# Fitting a helical minibinder to an aromatic surface with charged edges

Exposed aromatic rings offer a binder greasy surface to cover, but charged groups beside them are costly to bury without a partner. This site on an MmcQ/YjbR family DNA-binding protein from Actinomycetes poses both problems, mixing tryptophan, tyrosine and phenylalanine with arginine and aspartate across its strands, loops and a helix.

Target sequence: MTPEQVREFALAMPEAVEQETWGHPTFRVRDRIFASTSADGVVAIIRASKEDQAELMAADPETYDPADYFGRYGWVRAQLASADPDEIRELVVEGWRRAAPKRLVARYDGTPARTPGR

Starting design, a minibinder of 79 residues: SEKERIRRQIEGHRERLQRLYKRVDKVMERYPDDVEFAMKVMVLVAGINGILRKKNPTEADVKRARELLDSLEELLDAM

Computed backbone of the complex, before any changes:
Amino acid sequence: MTPEQVREFALAMPEAVEQETWGHPTFRVRDRIFASTSADGVVAIIRASKEDQAELMAADPETYDPADYFGRYGWVRAQLASADPDEIRELVVEGWRRAAPKRLVARYDGTPARTPGR
Amino acid sequence: SEKERIRRQIEGHRERLQRLYKRVDKVMERYPDDVEFAMKVMVLVAGINGILRKKNPTEADVKRARELLDSLEELLDAM
Repeated sequence: MTPEQVREFALAMPEAVEQETWGHPTFRVRDRIFASTSADGVVAIIRASKEDQAELMAADPETYDPADYFGRYGWVRAQLASADPDEIRELVVEGWRRAAPKRLVARYDGTPARTPGR
Repeated sequence: SEKERIRRQIEGHRERLQRLYKRVDKVMERYPDDVEFAMKVMVLVAGINGILRKKNPTEADVKRARELLDSLEELLDAM
């Protein structure tokens, strides 16, 4: 998958904005980063939990590892060359939930996007 | 040789980054809710480690890593 796909997933979230920080795209809600892509477009860094990080690494250790330093707080690094776009989309949505104000998350959940059938 | 000098400089940057991590730990402990600081550190650390992982680093890479390390130290000094 590509960094442009990560950008599309992130900017689909309510109140998400893109801001470049030291040459890296960052995706923020109310000034809190929930996702970023590297300047060379090789990896994404996504706000997650220690539990999700451990599950992702166990299932796909080639794609997922802890983010530099912030892995101790559950942030995950994803290799975009081997990442599944649907899985990354879900991670970006969850990252946004962790960063966004609770009222905004409740509004999003209260008016969910039309979900594809099983 | 030039390759040996670059490798030594990259190793020096790794050592510097480890020392700066200890300072980041203290700031994160003192200000656990400072999201802006945490986000700035995250971006700087990702950039620095991206360079430090390069298989064949160049003199430009050494210079860029130093600039990012200097920026991280300036951020820490402001706290």

All structures and binding outcomes described here are computed predictions, with none measured by experiment. Each round makes one edit to the current lead, the best design so far, and compares the result with it.

## The aromatic loops

Round 1 makes Y21R in the binder's first helix, where the tyrosine rests against target Y69. The variant ranks worse than the starting design. It cannot be placed on the target with confidence, so the arginine's contacts are unknown. A flexible, charged side chain is probably a poor substitute for one ring lying against another.

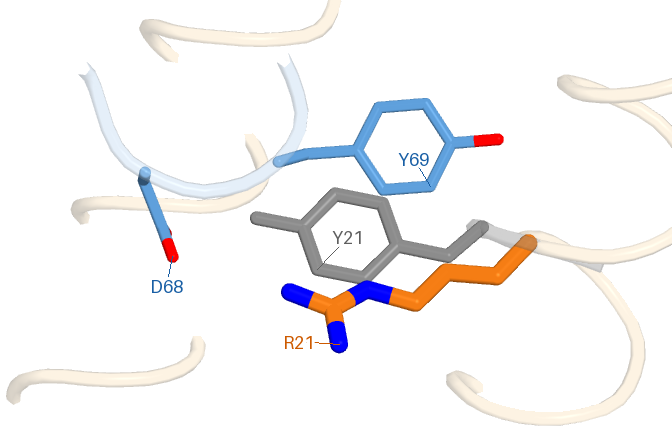
Binder edit Y21R near target D68 and Y69, with the old side chain in gray, the new one in orange and target residues in blue. These views use one predicted model apiece and draw its polar contacts as dashes; some don't hold up in repeat predictions, and the text doesn't count them.

Round 2 tries V43K in the second helix, replacing a valine that sits against target T21, W22 and H24. This is predicted to weaken binding. No reliable arrangement of the complex emerges, and a plausible reason is that lysine brings both length and charge into a space suited to a compact nonpolar group.

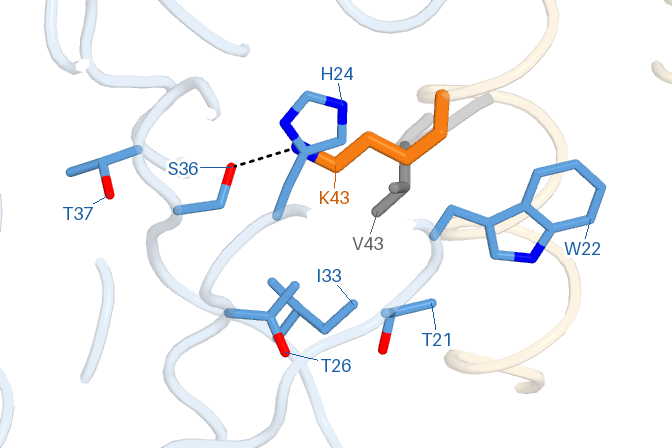
V43K among target T21, W22, H24, T26, I33, S36 and T37.

Next door, binder L44 leans on target W22, and round 3 tests L44M. The design ranks worse. Its position on the target is uncertain, but since methionine is also hydrophobic, the result suggests that leucine's shape matters along with its greasiness.

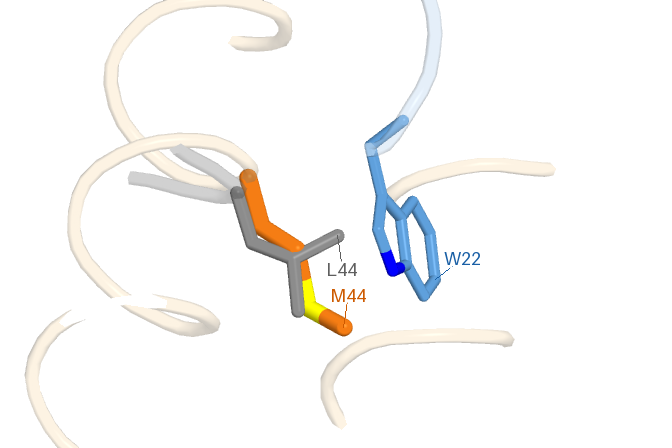
L44M beside target W22.

## The charged rim and the strands

Round 4 introduces R53P. The binder's arginine forms a salt bridge with target D68 while lying near the positive target R77. The variant is predicted to bind more weakly, so the starting design remains the current lead. There is no dependable model of the new contacts. Proline cannot pair with an aspartate and lacks a backbone amide hydrogen, so it may cost both the bridge and some local helix structure.

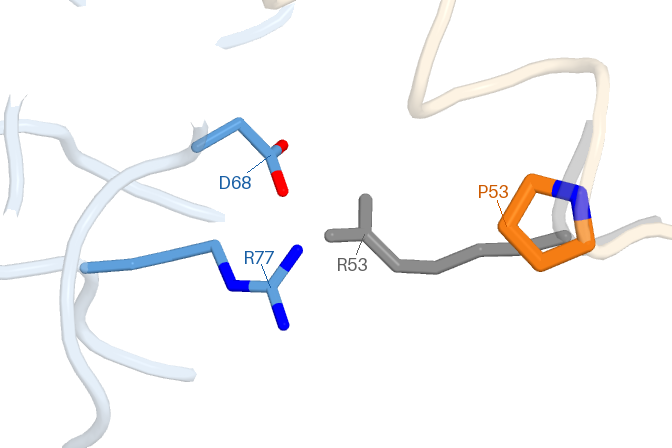
R53P, overlaid on the earlier design's pose, with target D68 and R77.

Round 5 makes M39D in the second helix, where the methionine lies against I33 on a target strand. The design ranks far better and becomes the current lead, carrying D39 forward. The aspartate still touches I33, and it adds a hydrogen bond to that residue's backbone and a salt bridge with target R47. The binder's third helix also joins in: R64 hydrogen-bonds to the backbone of target W22, while L68 and S71 settle against the same residue.

A carboxylate likely suits this spot because a backbone donor and a positive charge are both within reach, repaying the cost of shedding water. Methionine serves neither well. The new anchor may also seat the binder so that its third helix can reach the tryptophan.

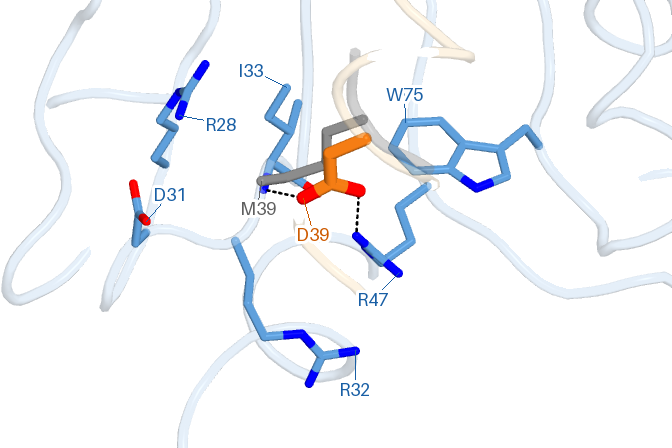
M39D with target R28, D31, R32, I33, R47 and W75.

## The hydrophobic center and its flanks

In the current lead, binder M42 nestles among target I33, I45, F70 and W75. Round 6 tests M42Y, which is predicted to weaken binding greatly. The variant finds no convincing fit. Methionine can bend to fill an irregular hollow, whereas tyrosine's rigid ring and hydroxyl are probably hard to accommodate, even with aromatic neighbors.

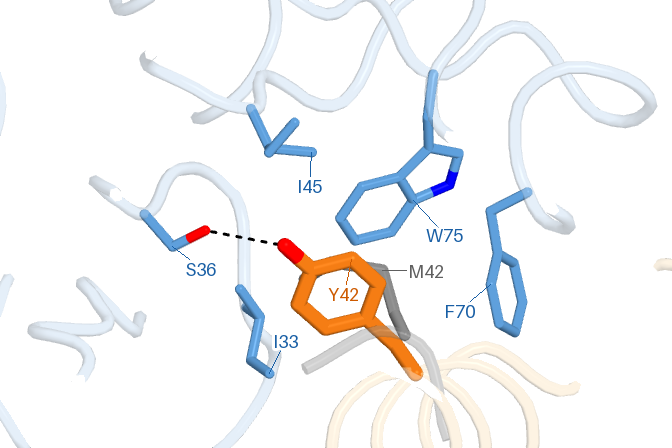
M42Y amid target I33, S36, I45, F70 and W75.

Round 7 returns to the binder leucine resting on target W22, this time with L44I. The result ranks far worse. Isoleucine still touches W22, but binder K40 loses its contact with that residue and binder R64 loses its hydrogen bond to the W22 backbone. Moving the branch closer to the helix may shift how the tryptophan sits among its partners. Together with L44M, this points to a preference for leucine's particular shape.

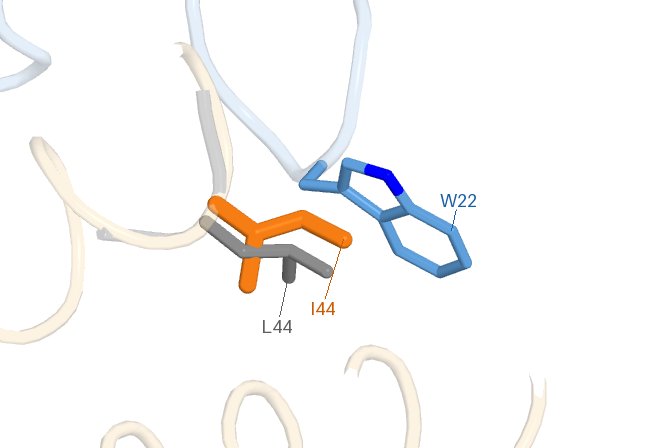
L44I next to target W22.

Target W22 also meets L68 of the binder's third helix, which round 8 shortens with L68V. Predicted binding is much weaker. The valine makes no consistent contact with the target, so it seems too short to span the gap. Valine is also less favorable in helices than leucine, which could add to the cost.

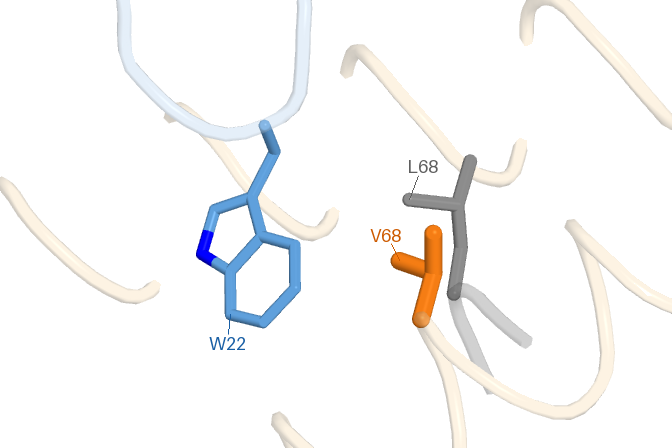
L68V and target W22.

Round 9 moves to the first helix with V24E, at a valine that touches target Y69. This variant ranks far worse than the current lead. How it would dock is unclear. The likely difficulty is a carboxylate pressed against an aromatic surface, with no evident partner to make up for lost water.

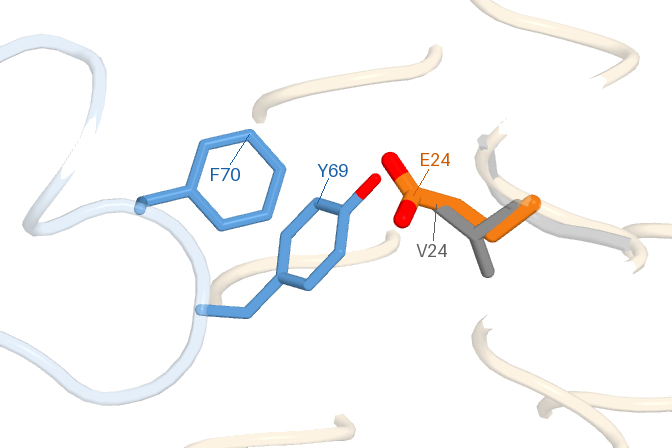
V24E, overlaid on the earlier design's pose, with target Y69 and F70.

## The end of the second helix

Round 10 makes R53K, exchanging the binder arginine that pairs with target D68 for another positive residue. The edit is predicted to weaken binding sharply. Lysine keeps the salt bridge and remains close to target R77, so the contacts do not explain the loss. Arginine's broad, flat tip may offer better geometry, and charge alone is evidently insufficient.

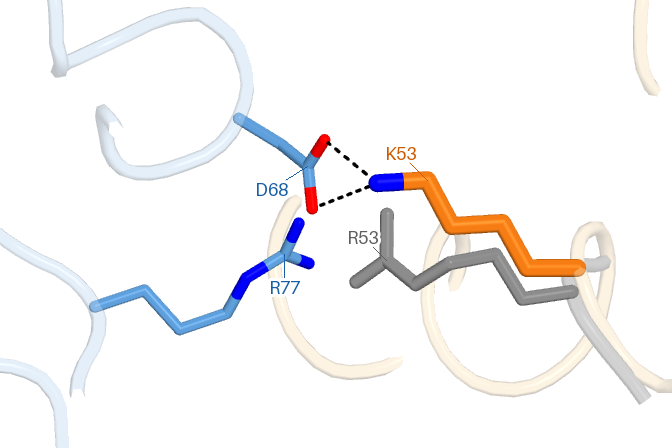
R53K with target D68 and R77.

Binder G50 has no regular partner on the target, and round 11 gives it a methyl group through G50A. The design ranks worse. Alanine does not engage the target either, and it usually stabilizes a helix relative to glycine, which leaves this outcome without a clear structural cause.

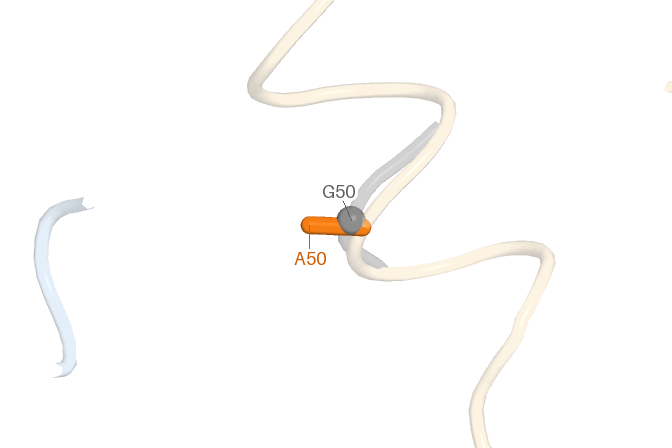
G50A, with no target residue near enough to be drawn.

## Beside the tyrosine loop

Round 12 tries V24L, again changing the binder valine that lies against target Y69. The variant is predicted to bind more tightly and becomes the current lead, now holding both L24 and D39. Leucine maintains the contact with Y69. Elsewhere, binder A38 eases away from target F70 and binder E36 comes near target D31, another negative charge.

Neither shift looks helpful in itself, so the benefit plausibly comes from leucine covering the ring more fully or steadying the helix. Read alongside V24E, this suggests that extra length helps here when it is nonpolar.

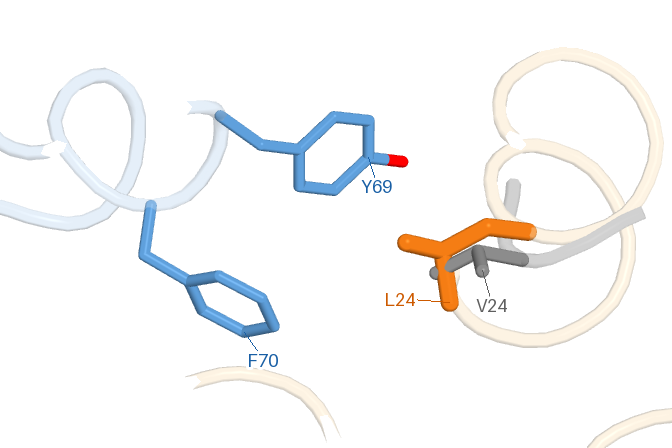
V24L beside target Y69 and F70.

## Small side chains along the second helix

Binder G47 only grazes target H24, and round 13 enlarges it with G47L. This ranks worse than the current lead. The leucine does reach target W22 and H24, so the added contacts fail to account for the result. It may crowd a loop that neighboring binder residues already fit well.

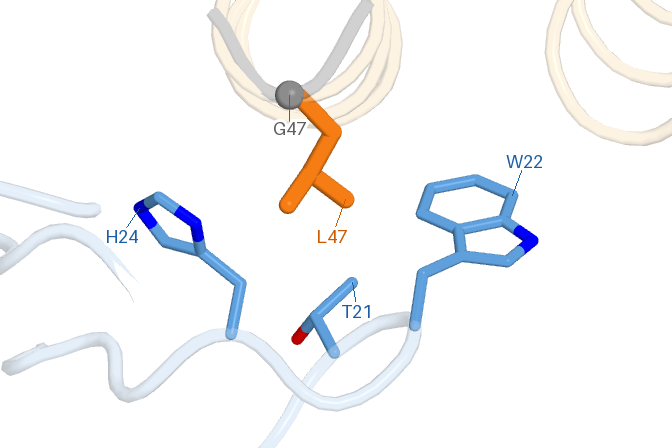
G47L near target T21, W22 and H24.

Round 14 tests G50D, at the binder glycine that lacks a lasting target contact. Predicted binding is essentially unchanged, and the current lead keeps its glycine. The aspartate sits near the similarly charged target D68 without an apparent net penalty. Since alanine fares worse in an earlier lead while the larger aspartate is tolerated here, no simple size rule describes this position.

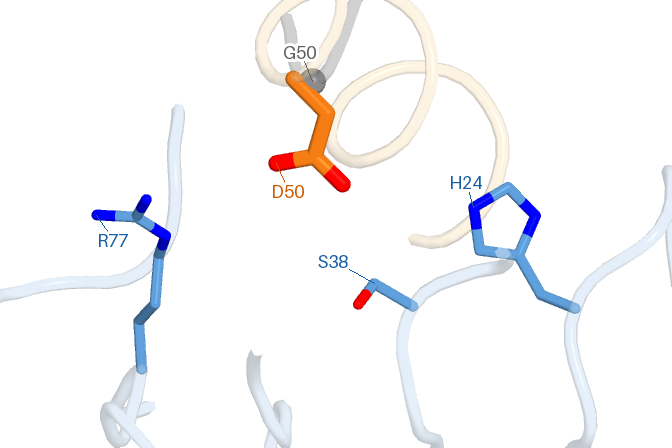
G50D with target H24, S38 and R77.

In round 15, A38M lengthens a binder alanine that now just brushes target F70. The design is predicted to bind more weakly. Methionine makes fuller contact with the ring, so the loss has no obvious source in the contacts. Perhaps confining a flexible side chain, or making room for it, costs more than the extra packing returns.

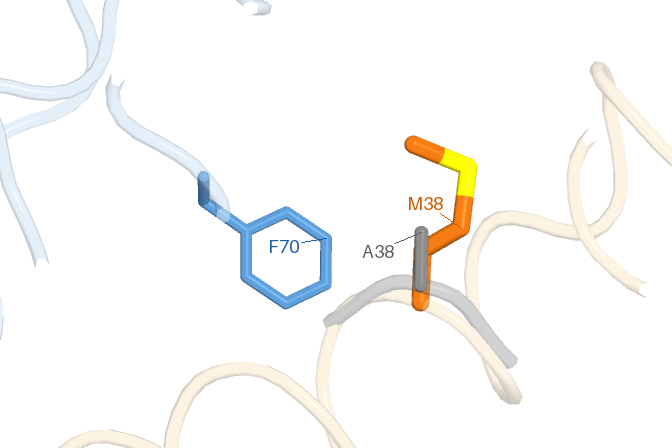
A38M beside target F70.

## The aspartate and tyrosine of the target loop

Round 16 applies R53Q to the binder arginine that bridges to target D68 near target R77. The variant ranks worse. Glutamine hydrogen-bonds to D68 and removes the like-charge pairing with R77, but that apparently does not repay the lost salt bridge. With proline and lysine also falling short, the position seems to favor arginine's charge and shape together.

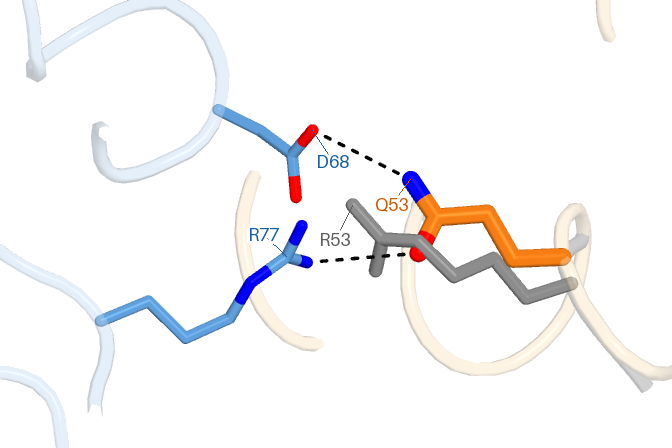
R53Q with target D68 and R77.

Round 17 makes Y21R in the current lead, where the binder's tyrosine still lies against target Y69. A large loss of binding is predicted. This time the contacts can be read: arginine touches Y69, but binder D25 loses a backbone hydrogen bond with that residue, and binder M28 gains a contact with target F70. The first helix appears to sit differently, suggesting that the tyrosine helps position its neighbors as well as supplying a ring.

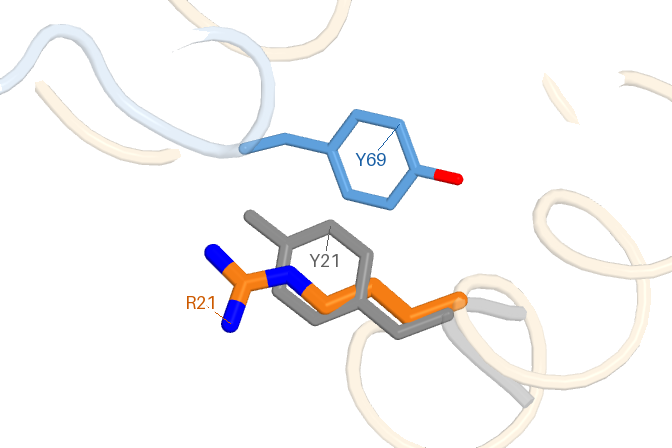
Y21R next to target Y69.

## The whole interface

The best design carries M39D and V24L. It ranks far better than the starting design, and its interface is predicted with confidence.

Final sequence: SEKERIRRQIEGHRERLQRLYKRLDKVMERYPDDVEFADKVMVLVAGINGILRKKNPTEADVKRARELLDSLEELLDAM

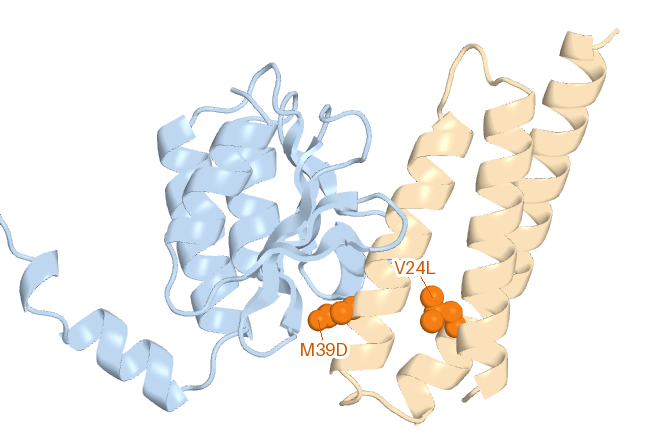
The final complex, with the target in pale blue, the binder in pale orange and the side chains changed by V24L and M39D as orange spheres.

The predictions favor a binder that meets the target's polar groups with specific partners. Aspartate at binder position 39 serves both the backbone of target I33 and the charge of target R47. Opposite target D68, arginine at binder position 53 is preferred over lysine, glutamine and proline.

On the aromatic surfaces, the predictions favor closely fitted, largely nonpolar side chains. Target Y69 is best matched by tyrosine at binder position 21 and leucine at 24. The hollow by target F70 and W75 suits a flexible methionine at binder position 42. The target's W22 loop favors a compact valine at binder position 43 and leucines at 44 and 68, with binder R64 holding its backbone.

The same predictions argue against charges at binder positions 21, 24 and 43, a bulky ring at 42, and large side chains at 38 and 47, even when these add contacts. Conservative swaps at binder positions 44, 53 and 68 deserve equal caution, since the modelled interface appears to depend on side-chain shape and reach as well as chemical class.